# Side-chain swaps in a minibinder against a bacterial HD domain-containing protein

The target is a bacterial HD domain-containing protein, with this sequence: MARRTRALVIRLDDLADLLRARGNEYYGEDVTLLQHSLQTADLAEGAGLDDHLVVAALFHDIGHALEREVGVREDDVRHEVHGERLLEGLFGPSVARPVGLHVVAKRFQCTRVPSYVESLSSESRRSLERQGGPLTLDECAAIQADPYFSSALTLRRLDDAAKSPHARPRDLQYFLDVARRVIERN

The starting minibinder has this sequence: MERKVKFVLYFIQHKMEGKKDEKKNKEDEKDMEKILEYLKAGNYKEFVKLFRKFLKKHGIKLA

Predicted complex (target, then binder):
């Protein structure tokens, strides 16, 4: 395991500030990044899902905010990998791994769920090709062995549903309080 | 500015972990610590000098 620089520890306040700073930007959907993040978390909360999954929902697209903050101009190639890495130290794998897998979960459903591609938003469909397209059957079998893949599928379904400009989710502070409780239990 | 620097360095650290060169990674970790130290101390001349060199070494261009 590589030794991590102590001064470079990412804290909850850093993630909150990043989401506030970049969350009013659009990234190809009809809602801003912050609106989408709050809707995804609100759907998880309203469904009575575990707090780890509520926090995963809140931060699942934080990798987009990071890319914008850093200023690296690359199309949405690996936002879920950056998100997983950013969340892992603070929240552990119950939050981070579903985030890292939520694009693979889309690709899985493109293979395993009839007509799923037709249900995707225009942006989710456009990004599918850049992300590697539908999984092969062998890839589907392999990813189902990941203990966090069931959570990643749940997160993906919430992600797909969280694109309404008319939704009125709970606010960021509500979900930051949930995130703080998750940090405290770890 | 401090948030942006922190996230830029975090992004580079992620790239470093993928390369597996422990000697180079330790050198880069020391440079990151010094960059943050200069910034915290308000030594902006040394901060800019080292930060710009570090970004160039890692192929990062800030918008």
């Amino acid at each position: 395991m590589a030794r991590r620089t102590r001064a470079l520890v990412i804290r909850l306040d850093d993630l909150a500030d990043l989401l506030r700073a970049r969350g009013n930007e659009y990234y190809g959907e009809d809602v801003t990044l912050l609106q989408h993040s709050l809707q995804t978390a609100d759907l998880a909360e309203g469904a009575g899902l575990d707090d780890h999954l509520v926090v995963a929902a809140l931060f699942h697209d934080i990798g987009h905010a990071l890319e914008r903050e850093v200023g690296v101009r690359e199309d949405d190639v690996r936002h879920e990998v950056h998100g997983e890495r950013l969340l892992e130290g603070l929240f552990g794998p119950s939050v981070a791994r579903p985030v890292g897998l939520h694009v693979v979960a889309k690709r899985f459903q493109c293979t395993r769920v009839p007509s799923y591609v037709e249900s995707l938003s225009s942006e989710s469909r456009r990004s599918l090709e850049r992300q590697g397209g539908p999984l092969t059957l062998d890839e589907c079998a392999a990813i189902q062995a990941d203990p966090y893949f069931s959570s990643a599928l749940t997160l993906r379904r919430l992600d797909d549903a969280a694109k309404s400009p008319h939704a009125r989710p709970r606010d960021l502070q509500y979900f930051l309080d949930v995130a703080r409780r998750v940090i405290e239990r770890n | 500015m401090e948030r942006k620097v922190k996230f830029v360095l975090y992004f580079i650290q992620h790239k470093m972990e993928g390369k597996k060169d422990e000697k180079k990674n330790k050198e880069d970790e020391k440079d990151m610590e010094k960059i943050l130290e200069y910034l915290k101390a308000g030594n902006y001349k040394e901060f800019v000098k080292l930060f710009r060199k570090f970004l160039k070494k890692h192929g990062i261009k800030l918008a």

Every structure and outcome here is computational, coming from a model's predictions and not from an assay.

## Helix 1 and the target's acidic and nonpolar residues

Step 1 swaps K to H at position 4 and K to Y at position 6. Introduced into the starting design, which is the first parent sequence, the pair produces a predicted loss in binding. In the parent, binder K4 lies against target E69. Binder K6 touches target L8 and I10, hydrogen-bonds to the V9 backbone and forms a salt bridge with D14. The variant cannot be placed reliably. Removing positive charges beside acidic residues is a plausible cause, though neither swap is tested alone.

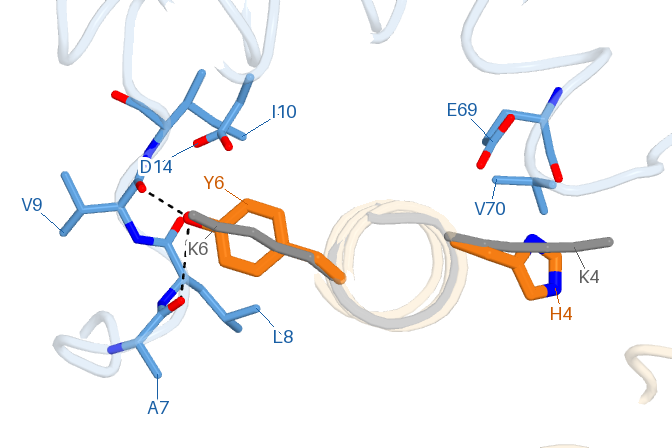
K6Y and K4H near target L8, D14 and E69, with old side chains in gray, new ones in orange and target residues in blue. Here and below, any dashes link polar atoms that lie close in one sampled model; the description keeps to bonds found in a majority of the models.

Step 2 swaps R to E at position 3 and F to Y at position 11. Relative to the parent sequence, this is likely detrimental to binding. Binder R3 meets target D17 and forms a salt bridge with E69, while binder F11 rests on target V70, V72 and H82. The variant's placement is uncertain. A glutamate could be repelled by the two acids, but the tyrosine's added hydroxyl may also matter.

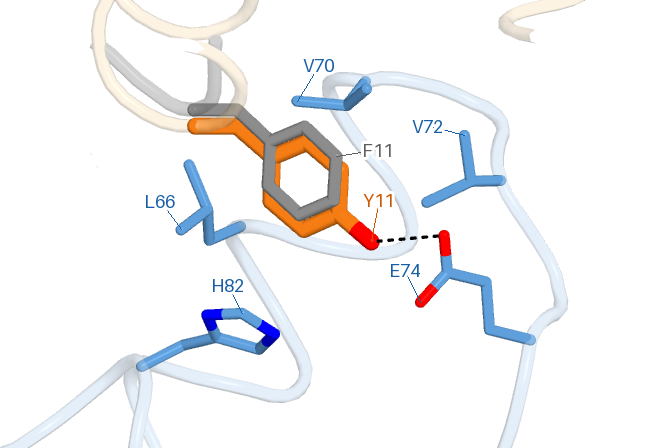
F11Y beside target L66, V70, V72 and H82.

Step 3 swaps F to D at position 7. By the model's reckoning, this variant is a far weaker binder than the parent sequence. The phenyl ring sits among target I10, L18, L66 and L86, flanked by D14 and E69. With aspartate, no dependable binding arrangement emerges, presumably because a short acid neither fills this greasy pocket nor suits its acidic rim.

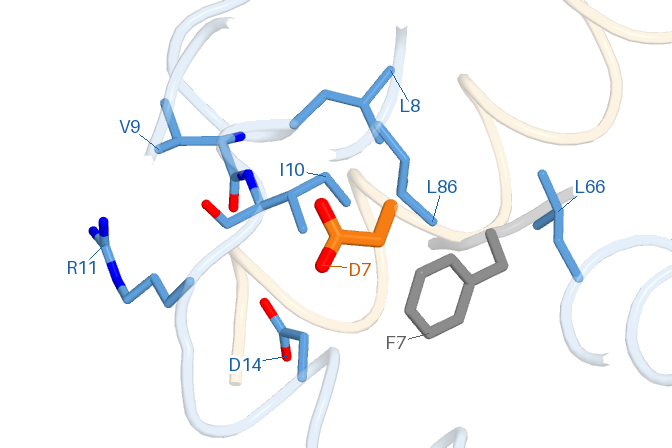
F7D laid onto the parent's pose, near target I10, D14, L66 and L86.

## The tail, helix 2 and the aromatic contacts

Step 4 swaps A to N at position 63. Predicted affinity is similar to that of the parent sequence. The terminal alanine only grazes target G71, and asparagine finds no lasting partner. Elsewhere, binder Y10 loses its hydrogen bond to the target L86 backbone, and binder Q13 and L36 leave target L8 and A7, at little apparent cost. The swap is not kept.

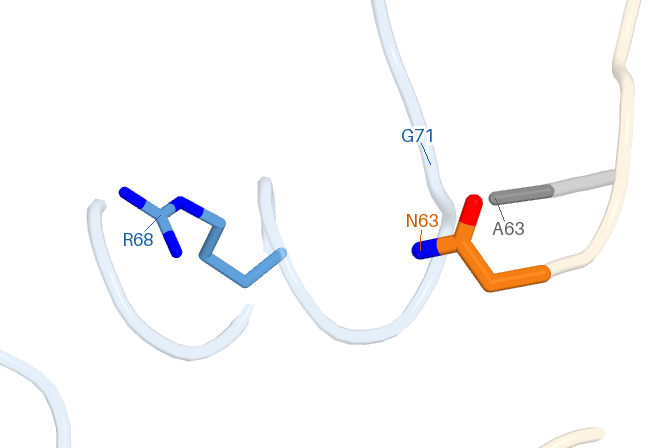
A63N near target R68 and G71.

Step 5 swaps F to D at position 11. Assessed against the target, the variant shows a computed loss in affinity. The ring that covers target V70, V72 and H82 is gone, and the model no longer settles on a position for the binder. A small, charged group is probably a poor cover for the two valines.

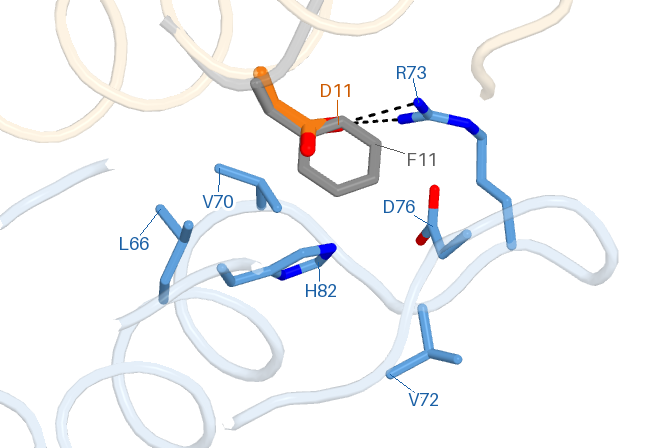
F11D among target V70, V72, D76 and H82.

Step 6 swaps E to Q at position 29, in helix 2. Introduced into the parent sequence, it produces no net change in predicted binding. Both side chains merely brush target T5, so the charge here seems unimportant. Binder K6 also slips off target L8. The parent stays as it is.

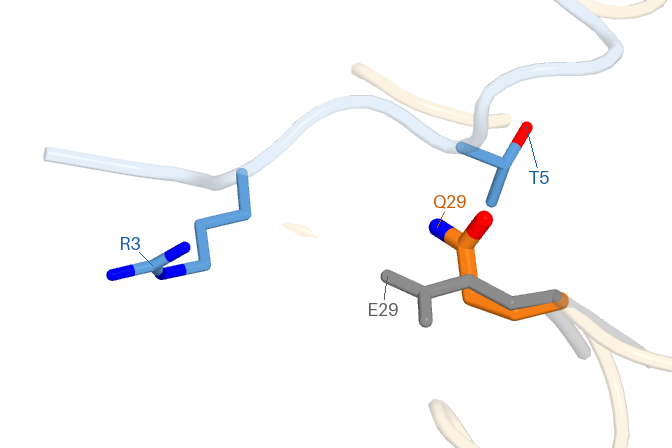
E29Q near target R3 and T5.

Step 7 swaps F to Y at position 7 and L to V at position 62. The combination is likely detrimental to binding relative to the parent sequence. Binder L62 has only a glancing contact with target V70, whereas F7 is surrounded by target side chains. A hydroxyl pushed among leucines could explain the loss, but the variant has no trustworthy modelled complex, and the valine cannot be ruled out.

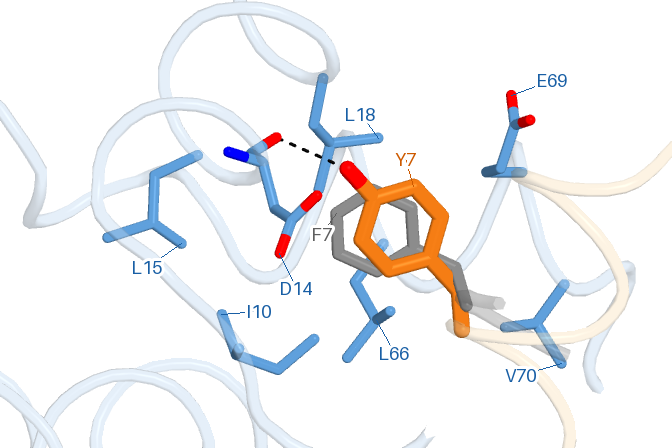
F7Y among target I10, L18, L66 and E69.

Step 8 swaps K to H at position 6 and F to Q at position 7. The model rates this variant a far weaker binder than the parent sequence. It gives up both the lysine that pairs with target D14 and the ring that fills the pocket, and its placement is again uncertain. Polar glutamine may fail much as aspartate does, although histidine could share the blame. The starting design remains the parent.

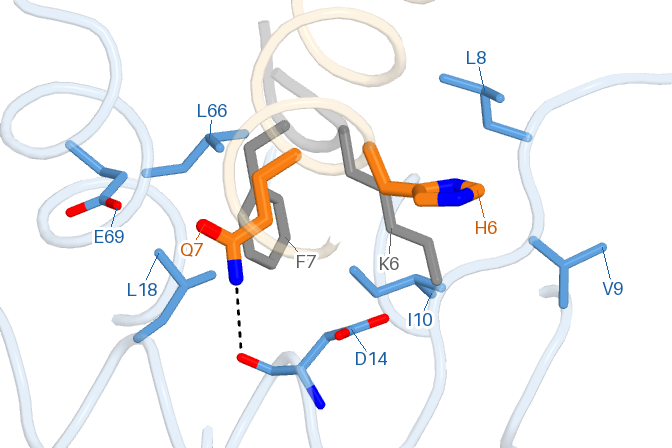
F7Q and K6H near target I10, D14, L18 and L66.

## The E69–V70 backbone and the surface around L8 and R85

Step 9 swaps K to R at position 4 and Y to V at position 10. Predicted affinity is higher than for the parent sequence. Arginine keeps the contact with target E69 and adds a hydrogen bond to its backbone, despite approaching the like-charged target R22. Valine holds on to target L8 and I10 but gives up tyrosine's contact with L86 and its backbone hydrogen bonds to R85 and L86.

Nearby, binder H14 now touches and hydrogen-bonds to target H82, and binder Q13 trades target L8 for a hydrogen bond to target R4. The smaller valine may let the helix settle differently, but the credit belongs to the pair. Both swaps are carried forward in the new parent sequence.

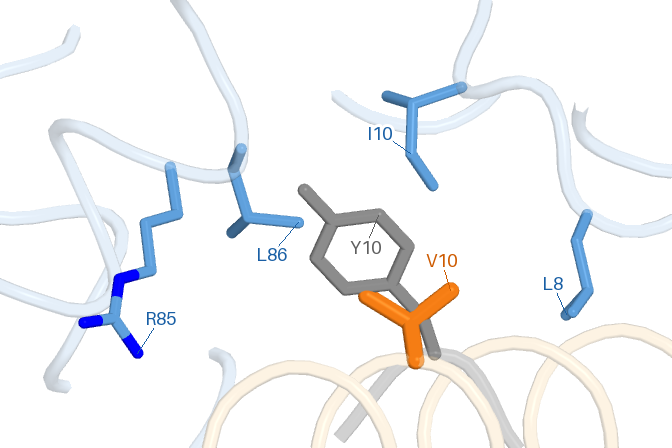
Y10V beside target L8, I10, R85 and L86.

Step 10 swaps L to P at position 62, in the tail. The variant shows a large computed gain in affinity and becomes the parent sequence. Leucine only skims target V70 and proline makes no persistent contact, so direct contacts do not explain the gain. The changes lie elsewhere: binder R3 settles against target E69, while binder R4 adds hydrogen bonds with E69 and the V70 backbone and moves clear of target R22. Binder F11 loses target V77, and binder Q13 loses its bond to target R4. Proline restricts backbone motion, so it may hold the tail in a shape that helps helix 1 sit well.

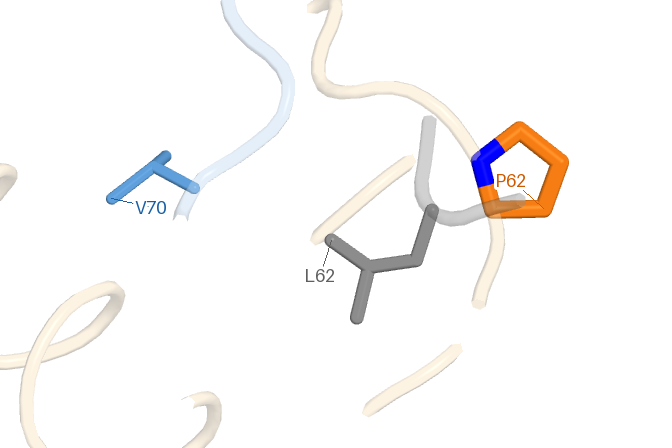
L62P near target V70.

Step 11 swaps V to Y at position 10 and Q to E at position 13. Introduced into the parent sequence, the pair produces a large predicted loss in binding. Tyrosine reaches target L86 and the R85 backbone again but leaves L8, and binder H14 loses its own contact with L86. Glutamate turns a marginal contact into a salt bridge with target R4. New polar bonds therefore need not mean a better design. The ring may crowd H14, though either swap could be responsible.

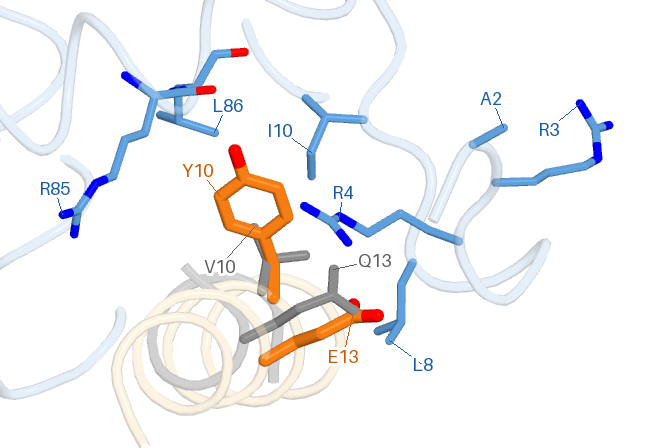
V10Y and Q13E near target R4, L8, I10, R85 and L86.

Step 12 swaps R to H at position 4 and K to N at position 6. Relative to the parent sequence, this is likely very detrimental to binding. Histidine still touches target E69 and bonds to its backbone, but arginine's other hydrogen bonds disappear. Asparagine only grazes target A7 and L8, giving up the D14 salt bridge and the bond to the V9 backbone. Binder R3 and F7 also lose contact with target E69. As in step 1, long basic side chains appear to suit at least one of these positions.

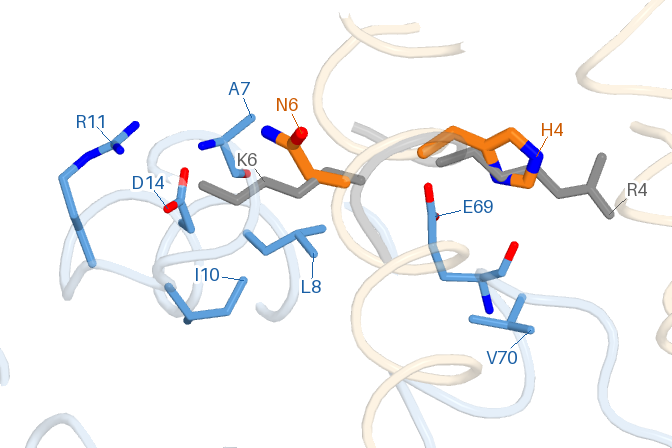
K6N and R4H near target L8, D14, E69 and V70.

## The ends of the chain and the binding face of helix 1

Step 13 swaps E to S at position 2. By the model's reckoning, the variant is a weaker binder than the parent sequence. Neither residue holds a contact with the target, and the only change is that binder E17 comes to lie against target R85. The contacts leave this loss unexplained.

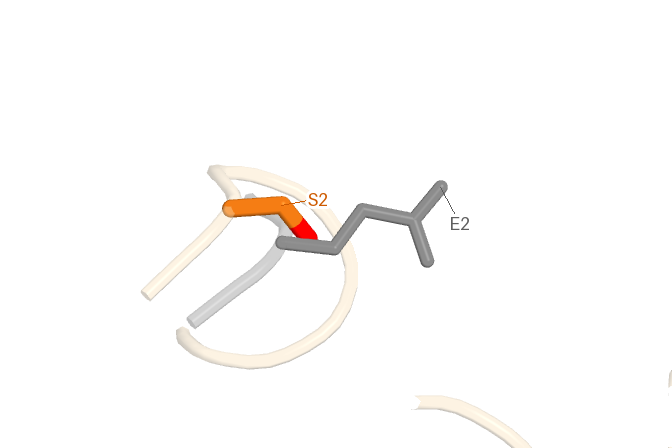
E2S, with no target residue close enough to be drawn.

Step 14 swaps F to R at position 7 and H to Q at position 14. Predicted affinity is far lower than for the parent sequence, and the binder cannot be positioned with confidence. Arginine might seem a match for target D14 and E69, but it presumably suits the leucines between them poorly. The removal of H14, which rests on target R85 and L86, may contribute as well.

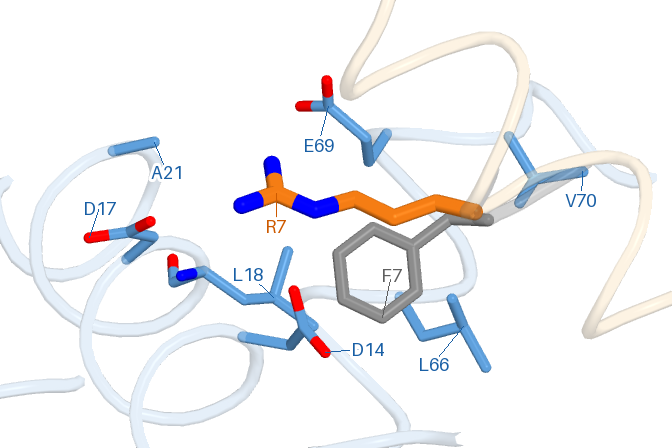
F7R among target D14, L18, L66 and E69.

Step 15 swaps R to L at position 3 and F to Y at position 11. The variant shows essentially no change in computed affinity, and the parent sequence is retained. Leucine stays against target D17 but loses the E69 salt bridge, and binder R4 and F7 each lose an interaction with E69. Tyrosine keeps target V70, V72 and H82, leaves L66 and hydrogen-bonds to D76. Gains and losses may cancel. This points to glutamate at position 3 as the problem in step 2, although the parent there is different.

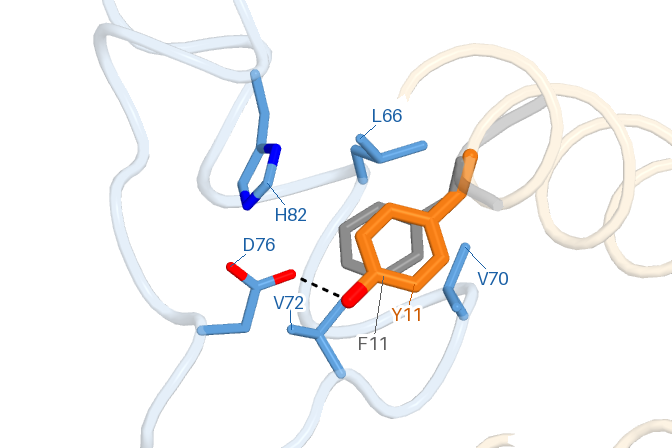
F11Y beside target V70, V72, D76 and H82.

Step 16 swaps V to F at position 10. Introduced into the parent sequence, it produces a predicted loss in binding. Phenylalanine keeps target I10 and reaches R85 and L86, but leaves L8. Binder H14 loses target L86, as it does with tyrosine in step 11, and binder K15 comes near the like-charged target R73. New contacts from binder F11 to target D76 and binder Q13 to target L8 do not compensate. This lone swap supports the idea that a large ring here competes with H14.

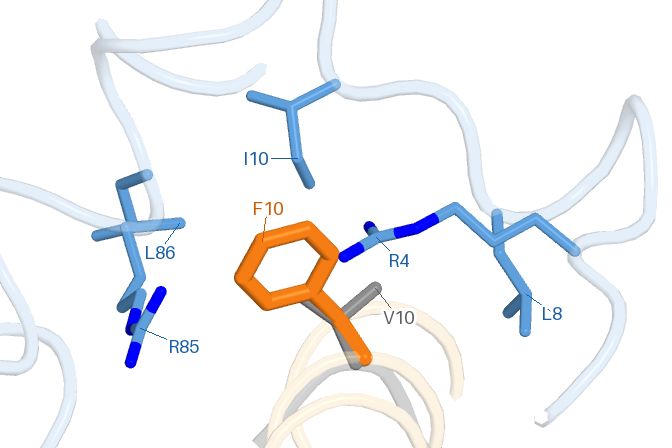
V10F near target L8, I10, R85 and L86.

Step 17 swaps Q to Y at position 13 and K to L at position 61. The pair is likely very detrimental to binding relative to the parent sequence. Tyrosine leans on target R4, which glutamine only brushes, and binder L36 gains target A7. In the tail, binder K61 lies against target G71 and shares a backbone-to-backbone hydrogen bond with it, while leucine keeps neither interaction. Releasing the tail may be the cause, but the two swaps are not separated.

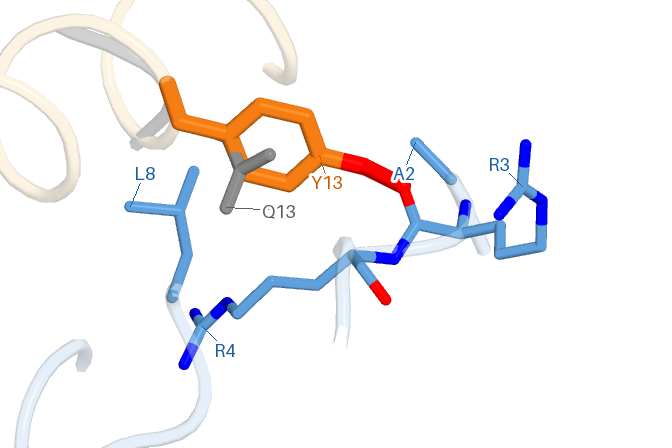
Q13Y near target A2, R3, R4 and L8.

## What this target wants from a binder

The best design comes from step 10 and carries K to R at position 4, Y to V at position 10 and L to P at position 62. It is predicted to bind far better than the starting design, with a confidently modelled interface.

Its sequence is: MERRVKFVLVFIQHKMEGKKDEKKNKEDEKDMEKILEYLKAGNYKEFVKLFRKFLKKHGIKPA

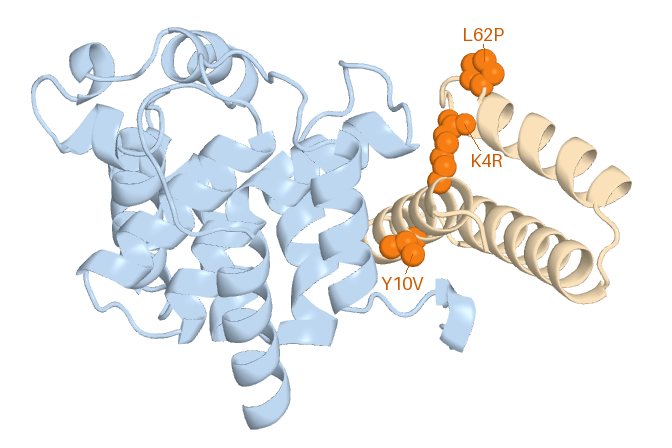
The final complex, with the target in pale blue, the binder in pale orange and the side chains that differ from the start as orange spheres.

The predictions favor a helix anchored by phenylalanine at position 7, in the pocket formed by target I10, L18, L66 and L86. Every variant that replaces it fares worse, though only aspartate is tested alone. Position 11 favors an aromatic ring over target V70, V72 and H82, with tyrosine apparently tolerated. Position 10 favors a compact valine against target L8 and I10, leaving room for binder H14 on target R85 and L86.

Around this core, the predictions favor arginine at position 4 for the target's E69–V70 backbone and lysine at position 6 for target D14, on evidence from paired swaps. Position 3 accepts arginine, or leucine alongside Y11. In the tail, proline is favored at position 62, next to binder G59, I60 and K61, which meet target R73, V70 and G71 respectively.

The predictions argue against acids at positions 7 and 11 and probably 3, large rings at position 10, and serine in place of binder E2. They also discourage trading away existing backbone hydrogen bonds or the D14 salt bridge for new contacts at the edge of the interface.